# Refining a minibinder against a DUF4376 domain-containing protein

The binder covers a helical surface of its target, a DUF4376 domain-containing protein. Along one stretch, small alanine and glycine residues lead to a hydrophobic patch, with glutamates at the edges. Beside it lies a stretch rich in lysine. The binder, 65 residues long, lays two helices across this surface and ends in an acidic tail.

Target sequence: MSNIDMSLVITAEDKAAEARAAKLAQITVERDRRISGGFTFEGVEYQTRPEDLENMAGAATSALEAIVNGALPGDLRWDDPNVDFAWIAADNSLTPMDAQTTLAMGKAAKRHKQLHIFTARQMKNLAVLPDDFTDDAHWPA

Starting binder: MKFKSIKKKLKQILQKLLKKINSGKGDNADKLEQLEEAFEIAEDYLEFLEFMDDDDDDDDDDDEQ

Computed backbone of the complex, before any changes:
């Protein structure tokens, strides 16, 4: 006859719940790693750290306002009349951008983050979480 | 600029865009098309920022403690 104190025994259900919670957290970490790992826009790679995404949203907002005020395609001085506007790419090169291109980049950066958030949510809703959740095949390009 | 400030400014820009589109300012059909496209992008951006404010897609992670 067993003398095991049943108050100390972790049930199989408790272990399964702990394992699921841990994998949910790992999926979130993988999502955030991919969001912050950069993206490619019009053949150039840009950084997408949280601060970069905030700056891109702000620049896109300024570009929208410039377009409302009549900024034309090809105008690099839409943000500051004394300075050509440019974005620093992941390789530290400068990409000159008019307001229309800046807006398009901000939209693409938004989509990059949104698609990853959506992908992780769909994965977390599965009854069985994939062991290979870090495989590129699960995630947006 | 913080996302909260960006959201407020986007709402103001949407109002300005709508006024320009409805008034028919800019006789050029290409200009009006650009304004309408800008309106769609701004609206989509505002939706996304509201999604980020409301969405904690880690709801299942609230009990991780």
């Amino acid at each position: 006859m067993s003398n095991i104190d049943m108050s100390l025994v972790i049930t199989a259900e408790d272990k399964a719940a702990e394992a699921r919670a841990a994998k949910l957290a790992q999926i979130t970490v993988e999502r955030d790693r991919r969001i912050s790992g950069g993206f490619t826009f019009e053949g150039v790679e840009y950084q997408t750290r949280p601060e970069d995404l905030e700056n891109m949203a702000g620049a896109a907002t300024s570009a929208l306002e410039a377009i409302v005020n009549g900024a034309l395609p090809g105008d690099l001085r839409w943000d500051d009349p004394n300075v050509d506007f440019a974005w620093i790419a992941a390789d530290n090169s400068l990409t000159p951008m008019d307001a229309q291109t800046t807006l398009a980049m901000g939209k693409a950066a938004k989509r990059h983050k949104q698609l990853h958030i959506f992908t992780a949510r769909q994965m977390k809703n599965l009854a069985v979480l994939p062991d290979d959740f870090t495989d590129d095949a699960h995630w947006p390009a | 600029m913080k996302f909260k400030s960006i959201k407020k400014k986007l709402k103001q820009i949407l109002q300005k865009l709508l006024k320009k589109i409805n008034s028919g300012k800019g006789d050029n059909a290409d200009k009006l098309e650009q304004l309408e496209e800008a309106f769609e992008i701004a609206e989509d951006y505002l939706e996304f920022l509201e999604f980020m404010d409301d969405d904690d897609d880690d709801d299942d992670d609230d009990d991780e403690q």

All structures here are predicted, and every effect on binding is judged from those computed complexes rather than measured. Each variant is built on the best design so far, called the parent, and compared with it.

## 1. Binder position 2

The first variant changes lysine 2 to threonine, in the loop before the first helix, where the lysine has no steady target contact. Compared with the parent, it shows no real change in predicted affinity. Thr2 grazes target Glu54, and the backbone of binder Phe3 gains a hydrogen bond to that glutamate, apparently to little effect. The parent stays.

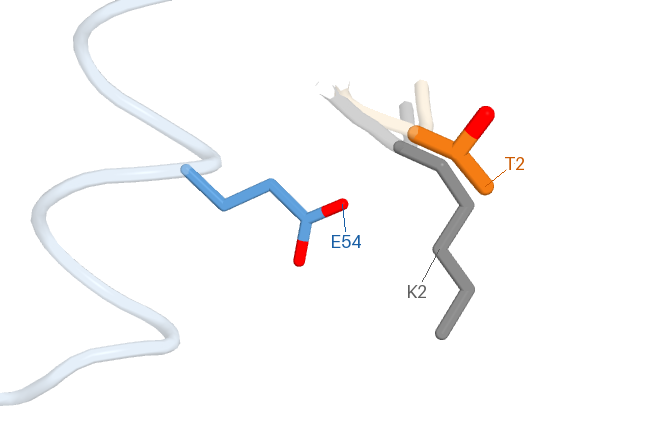
Lysine 2 to threonine near target Glu54, with the old side chain gray, the new one orange and the target blue. Throughout, dashed lines are the polar contacts of just the one model drawn; the description keeps to bonds found in a majority of the models.

## 2. Binder position 41

Isoleucine 41, on the second helix, rests against target Leu103 and Lys107. With isoleucine 41 to leucine, the binder's predicted hold loosens. No reliable pose emerges, so we can only infer that the site prefers isoleucine's branching. The change is dropped.

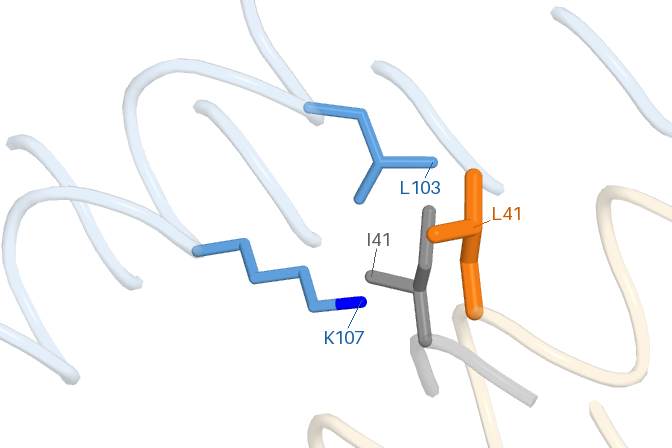
Isoleucine 41 to leucine, beside target Leu103 and Lys107.

## 3. Binder position 44

Aspartate 44, on the second helix, lies against target Lys110 and forms a salt bridge with it. Changing aspartate 44 to glutamine is expected to leave a weaker binder. The variant's placement is uncertain, but a neutral amide cannot keep the salt bridge, a likely reason for the loss. Aspartate stays.

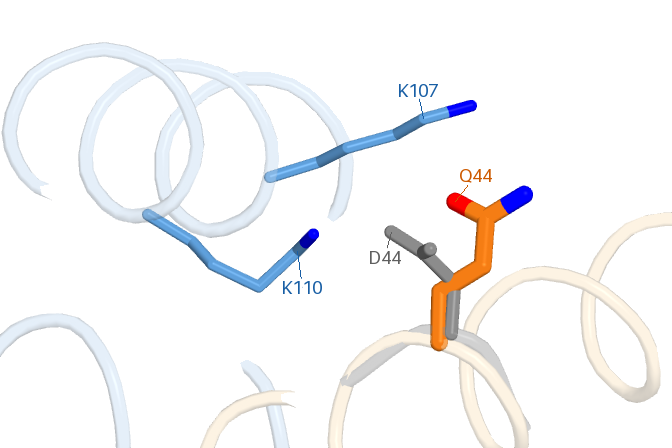
Aspartate 44 to glutamine, beside target Lys107 and Lys110.

## 4. Binder positions 38 and 63

This variant changes alanine 38 to leucine and aspartate 63 to methionine. Ala38, on the second helix, only brushes target Leu64 and Ile67, while Asp63, in the tail, has no steady partner. Predicted binding is far up on the parent, and this variant becomes the new parent.

Leu38 nestles against target Leu64 and Ile67, and Met63 against target Arg121. Binder Met1 and Ile6 gain contact with target Gly58 and Thr61, respectively, while binder Lys20 loses its hydrogen bond to the backbone of target Val68. Leucine plausibly fills a hydrophobic gap that alanine leaves open, but neither change is tested alone, so neither can take the credit.

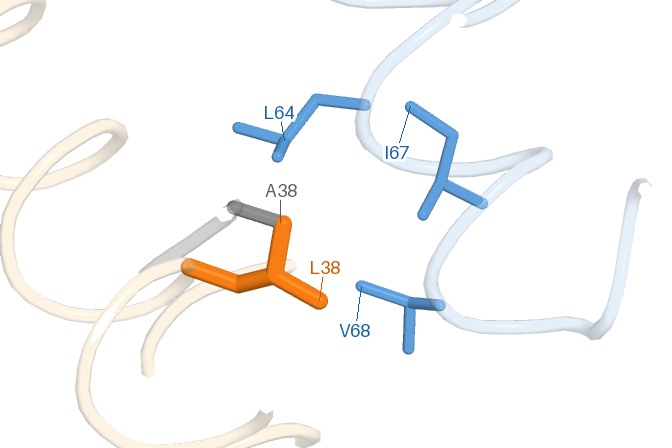
Alanine 38 to leucine, beside target Leu64, Ile67 and Val68.

## 5. Binder position 3

Phenylalanine 3, opening the first helix, leans on target Glu54 and hydrogen-bonds to it through the binder's backbone. Carrying phenylalanine 3 to tyrosine, the modelled complex appears far more stable than the parent's, and the change is carried forward.

Tyr3 keeps those contacts and adds a hydrogen bond to the backbone of target Glu54. Binder Lys2 gains a salt bridge to the same glutamate, while binder Ile6 leaves target Thr61. The hydroxyl probably supplies a polar anchor without sacrificing the ring's fit.

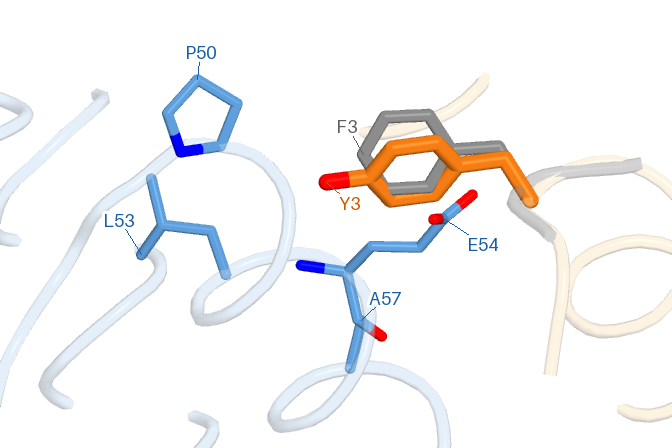
Phenylalanine 3 to tyrosine, beside target Pro50, Leu53, Glu54 and Ala57.

## 6. Binder position 6

Isoleucine 6, on the first helix, covers target Ala57 and Gly58. The thing to know about isoleucine 6 to serine is that it greatly weakens the predicted interaction. No dependable pose results. Such small target residues leave a shallow surface, which a short polar side chain probably cannot cover. Isoleucine stays.

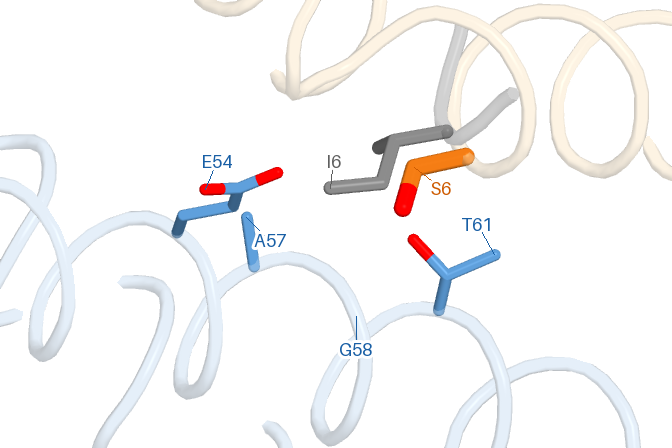
Isoleucine 6 to serine, beside target Glu54, Ala57, Gly58 and Thr61.

## 7. Binder position 9

Lysine 9, on the first helix, lies along target Thr61 and Glu65, forming a salt bridge with the latter. Compared with the parent, the binder carrying lysine 9 to leucine shows about the same predicted affinity. Leu9 keeps only the Thr61 contact, suggesting that the salt bridge adds little, as is common when water competes for charges. The parent stays.

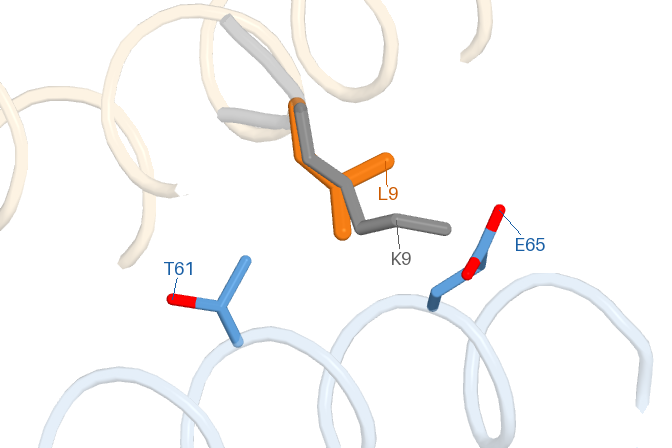
Lysine 9 to leucine, beside target Thr61 and Glu65.

## 8. Binder position 64

Glutamate 64, in the binder's tail, makes no lasting target contact. With glutamate 64 to tyrosine, the computed hold is essentially unchanged. The ring finds no partner either, which likely explains the result, and the change is not kept.

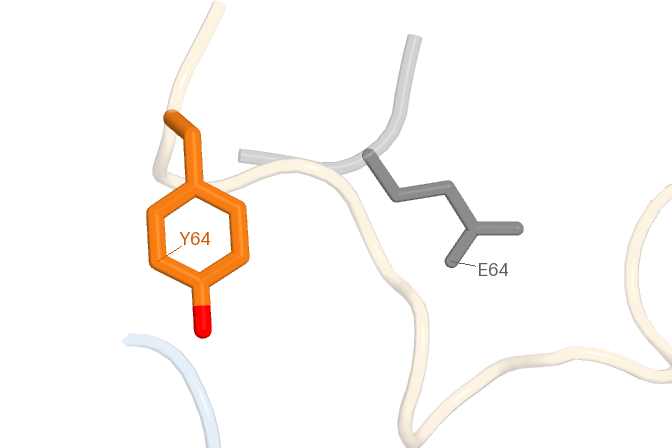
Glutamate 64 to tyrosine, with the parent laid onto the new pose and no target residue close enough to draw.

## 9. Binder positions 48 and 56

Phenylalanine 48, on the second helix, sits among target Lys110, Lys113, Gln114 and Ile117. Aspartate 56, in the tail, grazes target Arg121. Changing phenylalanine 48 to methionine and aspartate 56 to leucine is predicted to leave a much weaker binder.

Met48 reaches only target Lys110 and Gln114, and Leu56 has no steady contact. Binder Lys2 loses its salt bridge, and binder Leu38 parts from target Leu64. Losing the broad ring is a plausible cause, though the two effects are not separated. Both changes are dropped.

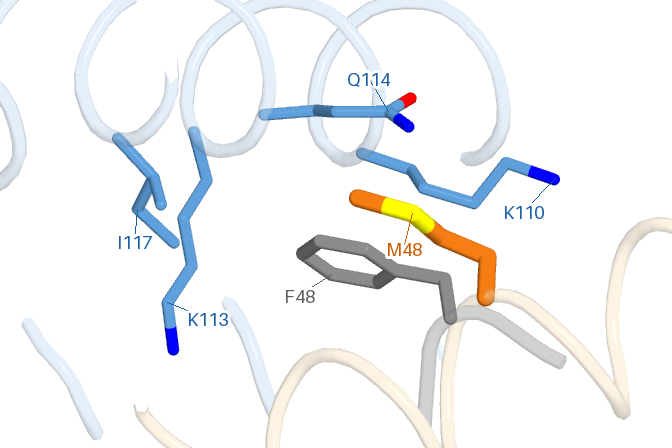
Phenylalanine 48 to methionine, beside target Lys110, Lys113, Gln114 and Ile117.

## 10. Binder position 13

Next comes isoleucine 13 to threonine, where the first helix meets target Leu64 and Glu65. Predicted binding is far down on the parent, which stays.

Thr13 touches the same residues, so its contacts alone do not explain the drop. Binder Lys9 trades packing against target Glu65 for a hydrogen bond to target Ser62, while target Glu54 loses its bonds to binder Lys2 and the Tyr3 backbone. A smaller, polar side chain may bury target Leu64 less well.

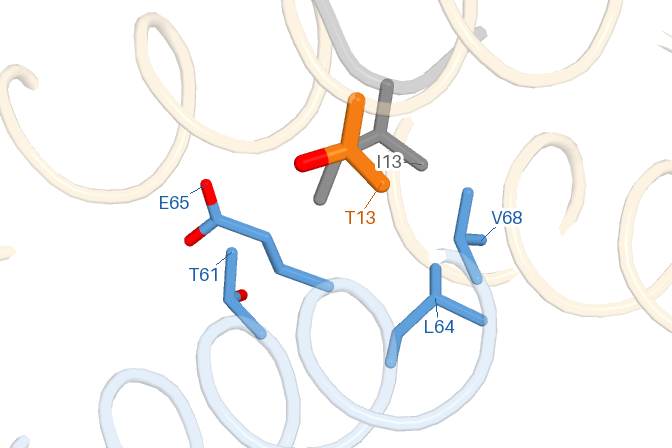
Isoleucine 13 to threonine, beside target Thr61, Leu64, Glu65 and Val68.

## 11. Binder positions 6 and 62

This variant pairs isoleucine 6 to serine with aspartate 62 to proline. Ile6 covers target Ala57 and Gly58, and Asp62, in the tail, forms a salt bridge with target Arg20. Carrying both changes, the modelled complex appears far less stable.

Ser6 only skims target Ala57, Gly58 and Thr61, and Pro62 has no steady partner. Binder Tyr3 loses its hydrogen bonds to target Glu54, and binder Phe48 leaves target Lys113. Serine alone causes a large predicted loss in variant 6, so it probably suffices here. Neither change is kept.

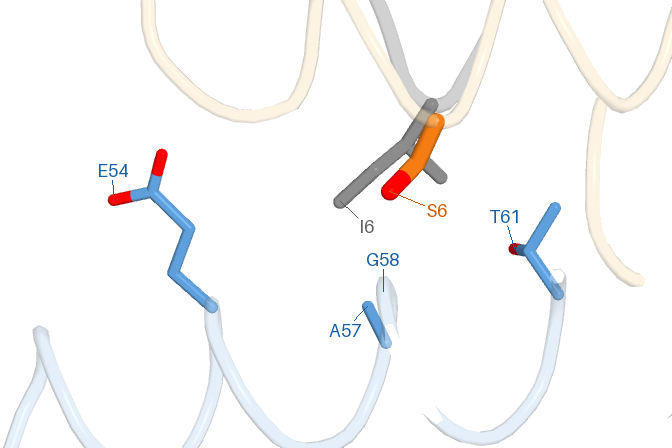
Isoleucine 6 to serine, near target Glu54, Ala57, Gly58 and Thr61.

## 12. Binder positions 13 and 58

Here isoleucine 13 to alanine accompanies aspartate 58 to leucine. Ile13 rests on target Leu64 and Glu65, while Asp58, in the tail, has no settled contact. The point to note is that the pair greatly weakens the predicted interaction. The variant cannot be placed reliably. Like variant 10, it suggests that position 13 needs hydrophobic bulk, although Leu58 may contribute. The parent stays.

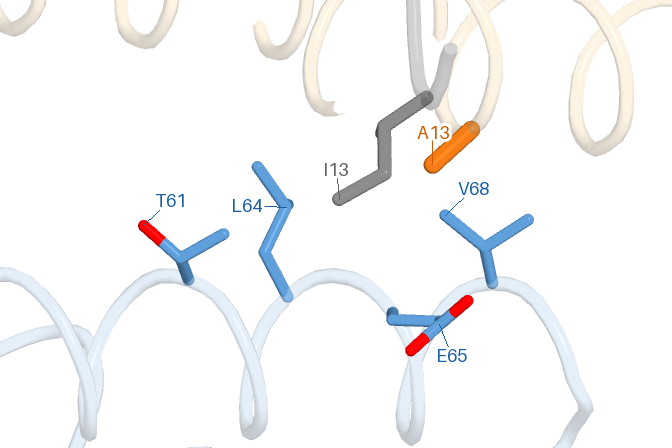
Isoleucine 13 to alanine, with the variant laid onto the parent's pose beside target Thr61, Leu64, Glu65 and Val68.

## 13. Binder positions 2 and 56

This variant changes lysine 2 to threonine and aspartate 56 to glutamine. Lys2 now forms a salt bridge with target Glu54, and Asp56 brushes target Arg121. Against the parent, the variant shows no appreciable change in predicted affinity. Thr2 grazes the glutamate and Gln56 has no steady contact, so both original interactions seem dispensable. Neither change is adopted.

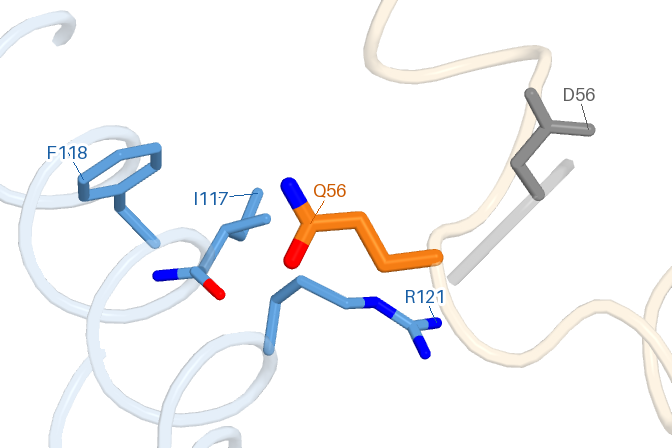
Aspartate 56 to glutamine, near target Ile117, Phe118 and Arg121.

## 14. Binder position 2

Lysine 2 to threonine now comes alone, replacing the salt-bridge partner of target Glu54. With this change, the predicted hold stays about the same. Thr2 again makes only glancing contact with the glutamate, supporting the inference that this bridge matters little. The parent stays.

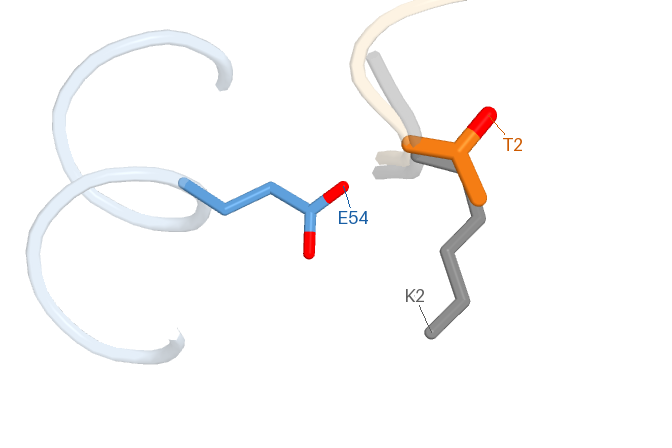
Lysine 2 to threonine, beside target Glu54.

## 15. Binder position 60

Aspartate 60, in the tail, hydrogen-bonds to target Thr28 and forms a salt bridge with target Lys124. Changing aspartate 60 to serine is expected to leave an equally good binder. Ser60 holds neither contact, but binder Asp59 takes over both, suggesting that neighbouring acids can stand in for each other. The change is not kept.

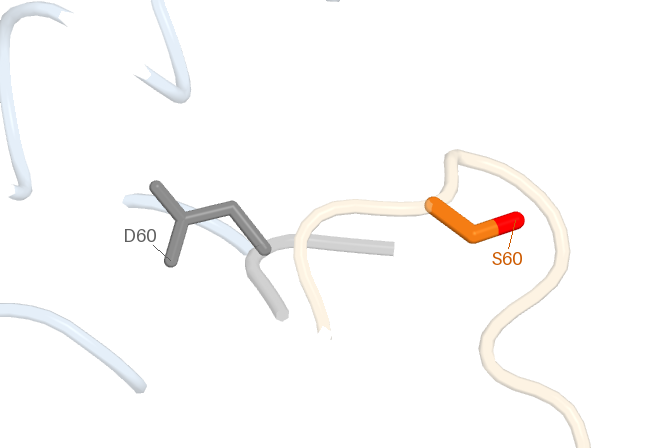
Aspartate 60 to serine, with the parent laid onto the new pose and no target residue close enough to draw.

## 16. Binder position 3

This variant changes tyrosine 3 to tryptophan. The tyrosine leans on target Glu54 and hydrogen-bonds to it through both backbone and side chain. Computed binding is down on the parent, so tyrosine stays.

Trp3 spreads across target Leu53, Glu54 and Ala57 and keeps the bond made by its own backbone, but the hydroxyl's bond is gone, as is binder Lys2's salt bridge. Since phenylalanine also fares worse than tyrosine, the hydroxyl seems to matter more than ring size.

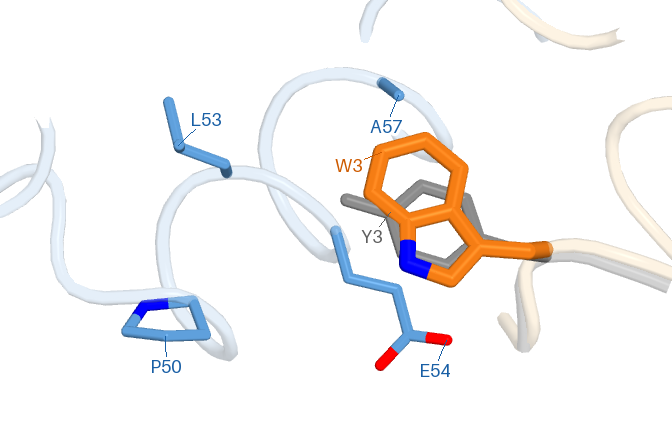
Tyrosine 3 to tryptophan, beside target Pro50, Leu53, Glu54 and Ala57.

## 17. Binder position 60

Aspartate 60 to leucine replaces the tail's partner for target Thr28 and Lys124. Carrying it, the modelled complex appears as stable as the parent's. Leu60 has no steady contact, and no neighbour is seen stepping in, so these interactions may simply contribute little. The parent stays.

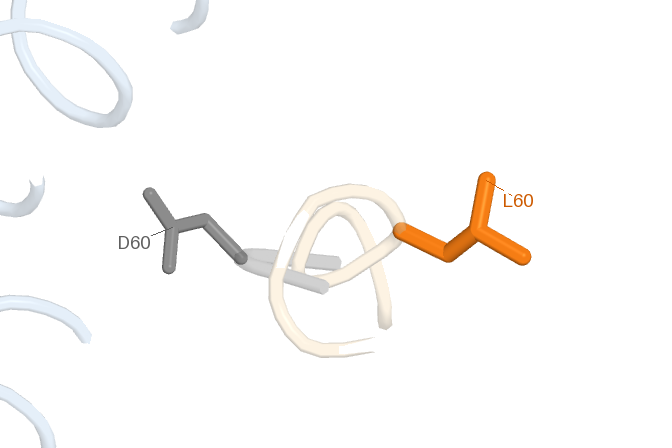
Aspartate 60 to leucine, with the parent laid onto the new pose and no target residue near enough to show.

## 18. Binder position 2

Lysine 2 to glutamate reverses the charge that pairs with target Glu54. The thing to know is that it leaves the predicted interaction much as it is. Glu2 hardly meets the target's glutamate, perhaps because a residue near the chain's end can turn away from a like charge. Lysine stays.

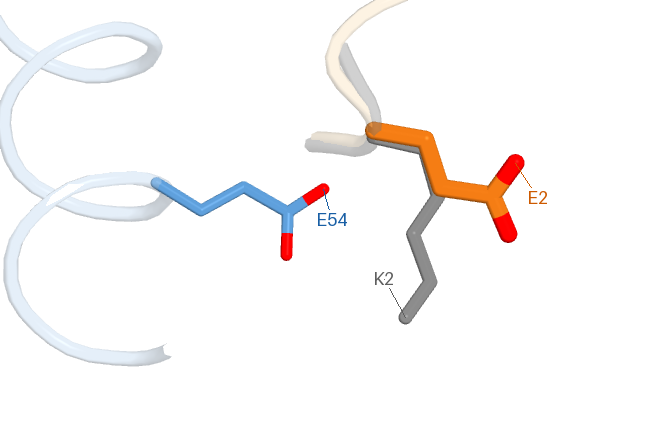
Lysine 2 to glutamate, beside target Glu54.

## 19. Binder positions 10 and 48

This variant changes leucine 10 to methionine and phenylalanine 48 to asparagine. Leu10, on the first helix, touches target Thr61, and Phe48 spans target Lys110, Lys113, Gln114 and Ile117. Compared with the parent, the variant shows a large loss of predicted affinity.

Met10 reaches target Thr61 and Leu64, while Asn48 retains only target Lys110. Binder Phe51 and Met52 gain contact with target Gln114 and Lys110, respectively. As in variant 9, the missing ring is the likely cause, but it is not isolated. Both changes are dropped.

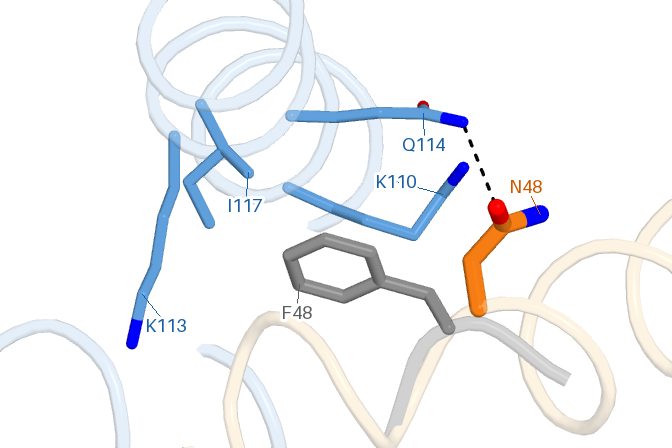
Phenylalanine 48 to asparagine, beside target Lys110, Lys113, Gln114 and Ile117.

## The resulting design

The best design is variant 5, carrying phenylalanine 3 to tyrosine, alanine 38 to leucine and aspartate 63 to methionine. Its interface is modelled with confidence, and it is predicted to bind far better than the starting binder.

Final binder: MKYKSIKKKLKQILQKLLKKINSGKGDNADKLEQLEELFEIAEDYLEFLEFMDDDDDDDDDDMEQ

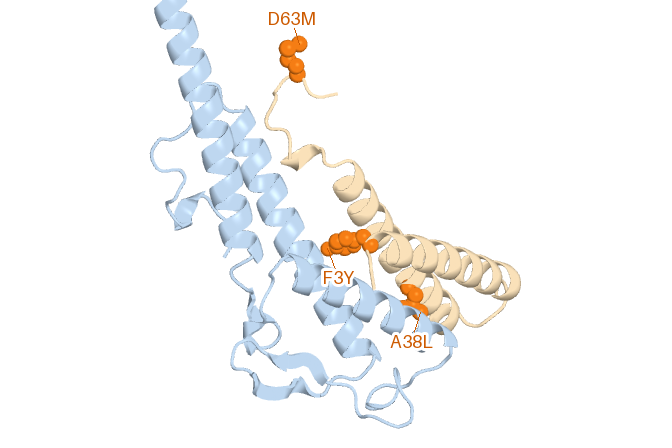
The final complex, with the target pale blue, the binder pale orange and the side chains that differ from the start as orange spheres.

## What this target wants from a binder

On the binder's first helix, the predictions favor tyrosine at position 3, bonded to the backbone of target Glu54, over phenylalanine or tryptophan. They also favor hydrophobic bulk: Ile6 over target Ala57 and Gly58, and Ile13 against target Leu64.

On the second helix, they favor isoleucine over leucine at position 41 and an acid at position 44, facing target Lys110. Leu38 against target Leu64 and Ile67, and the Phe48 ring among the target's lysines, also look valuable, though that evidence comes from paired changes. Binder Tyr45 spans target Ala57, Ala60, Gly106 and Lys110, but its importance is untested.

The predictions are largely indifferent to the changes tried at binder positions 2, 9, 60 and 64, even where a salt bridge disappears. Met63 is not among the final interface contacts, so its role remains uncertain. What they suggest avoiding is a small or polar side chain at position 6 or 13, a neutral amide at 44 and, probably, the loss of the ring at 48.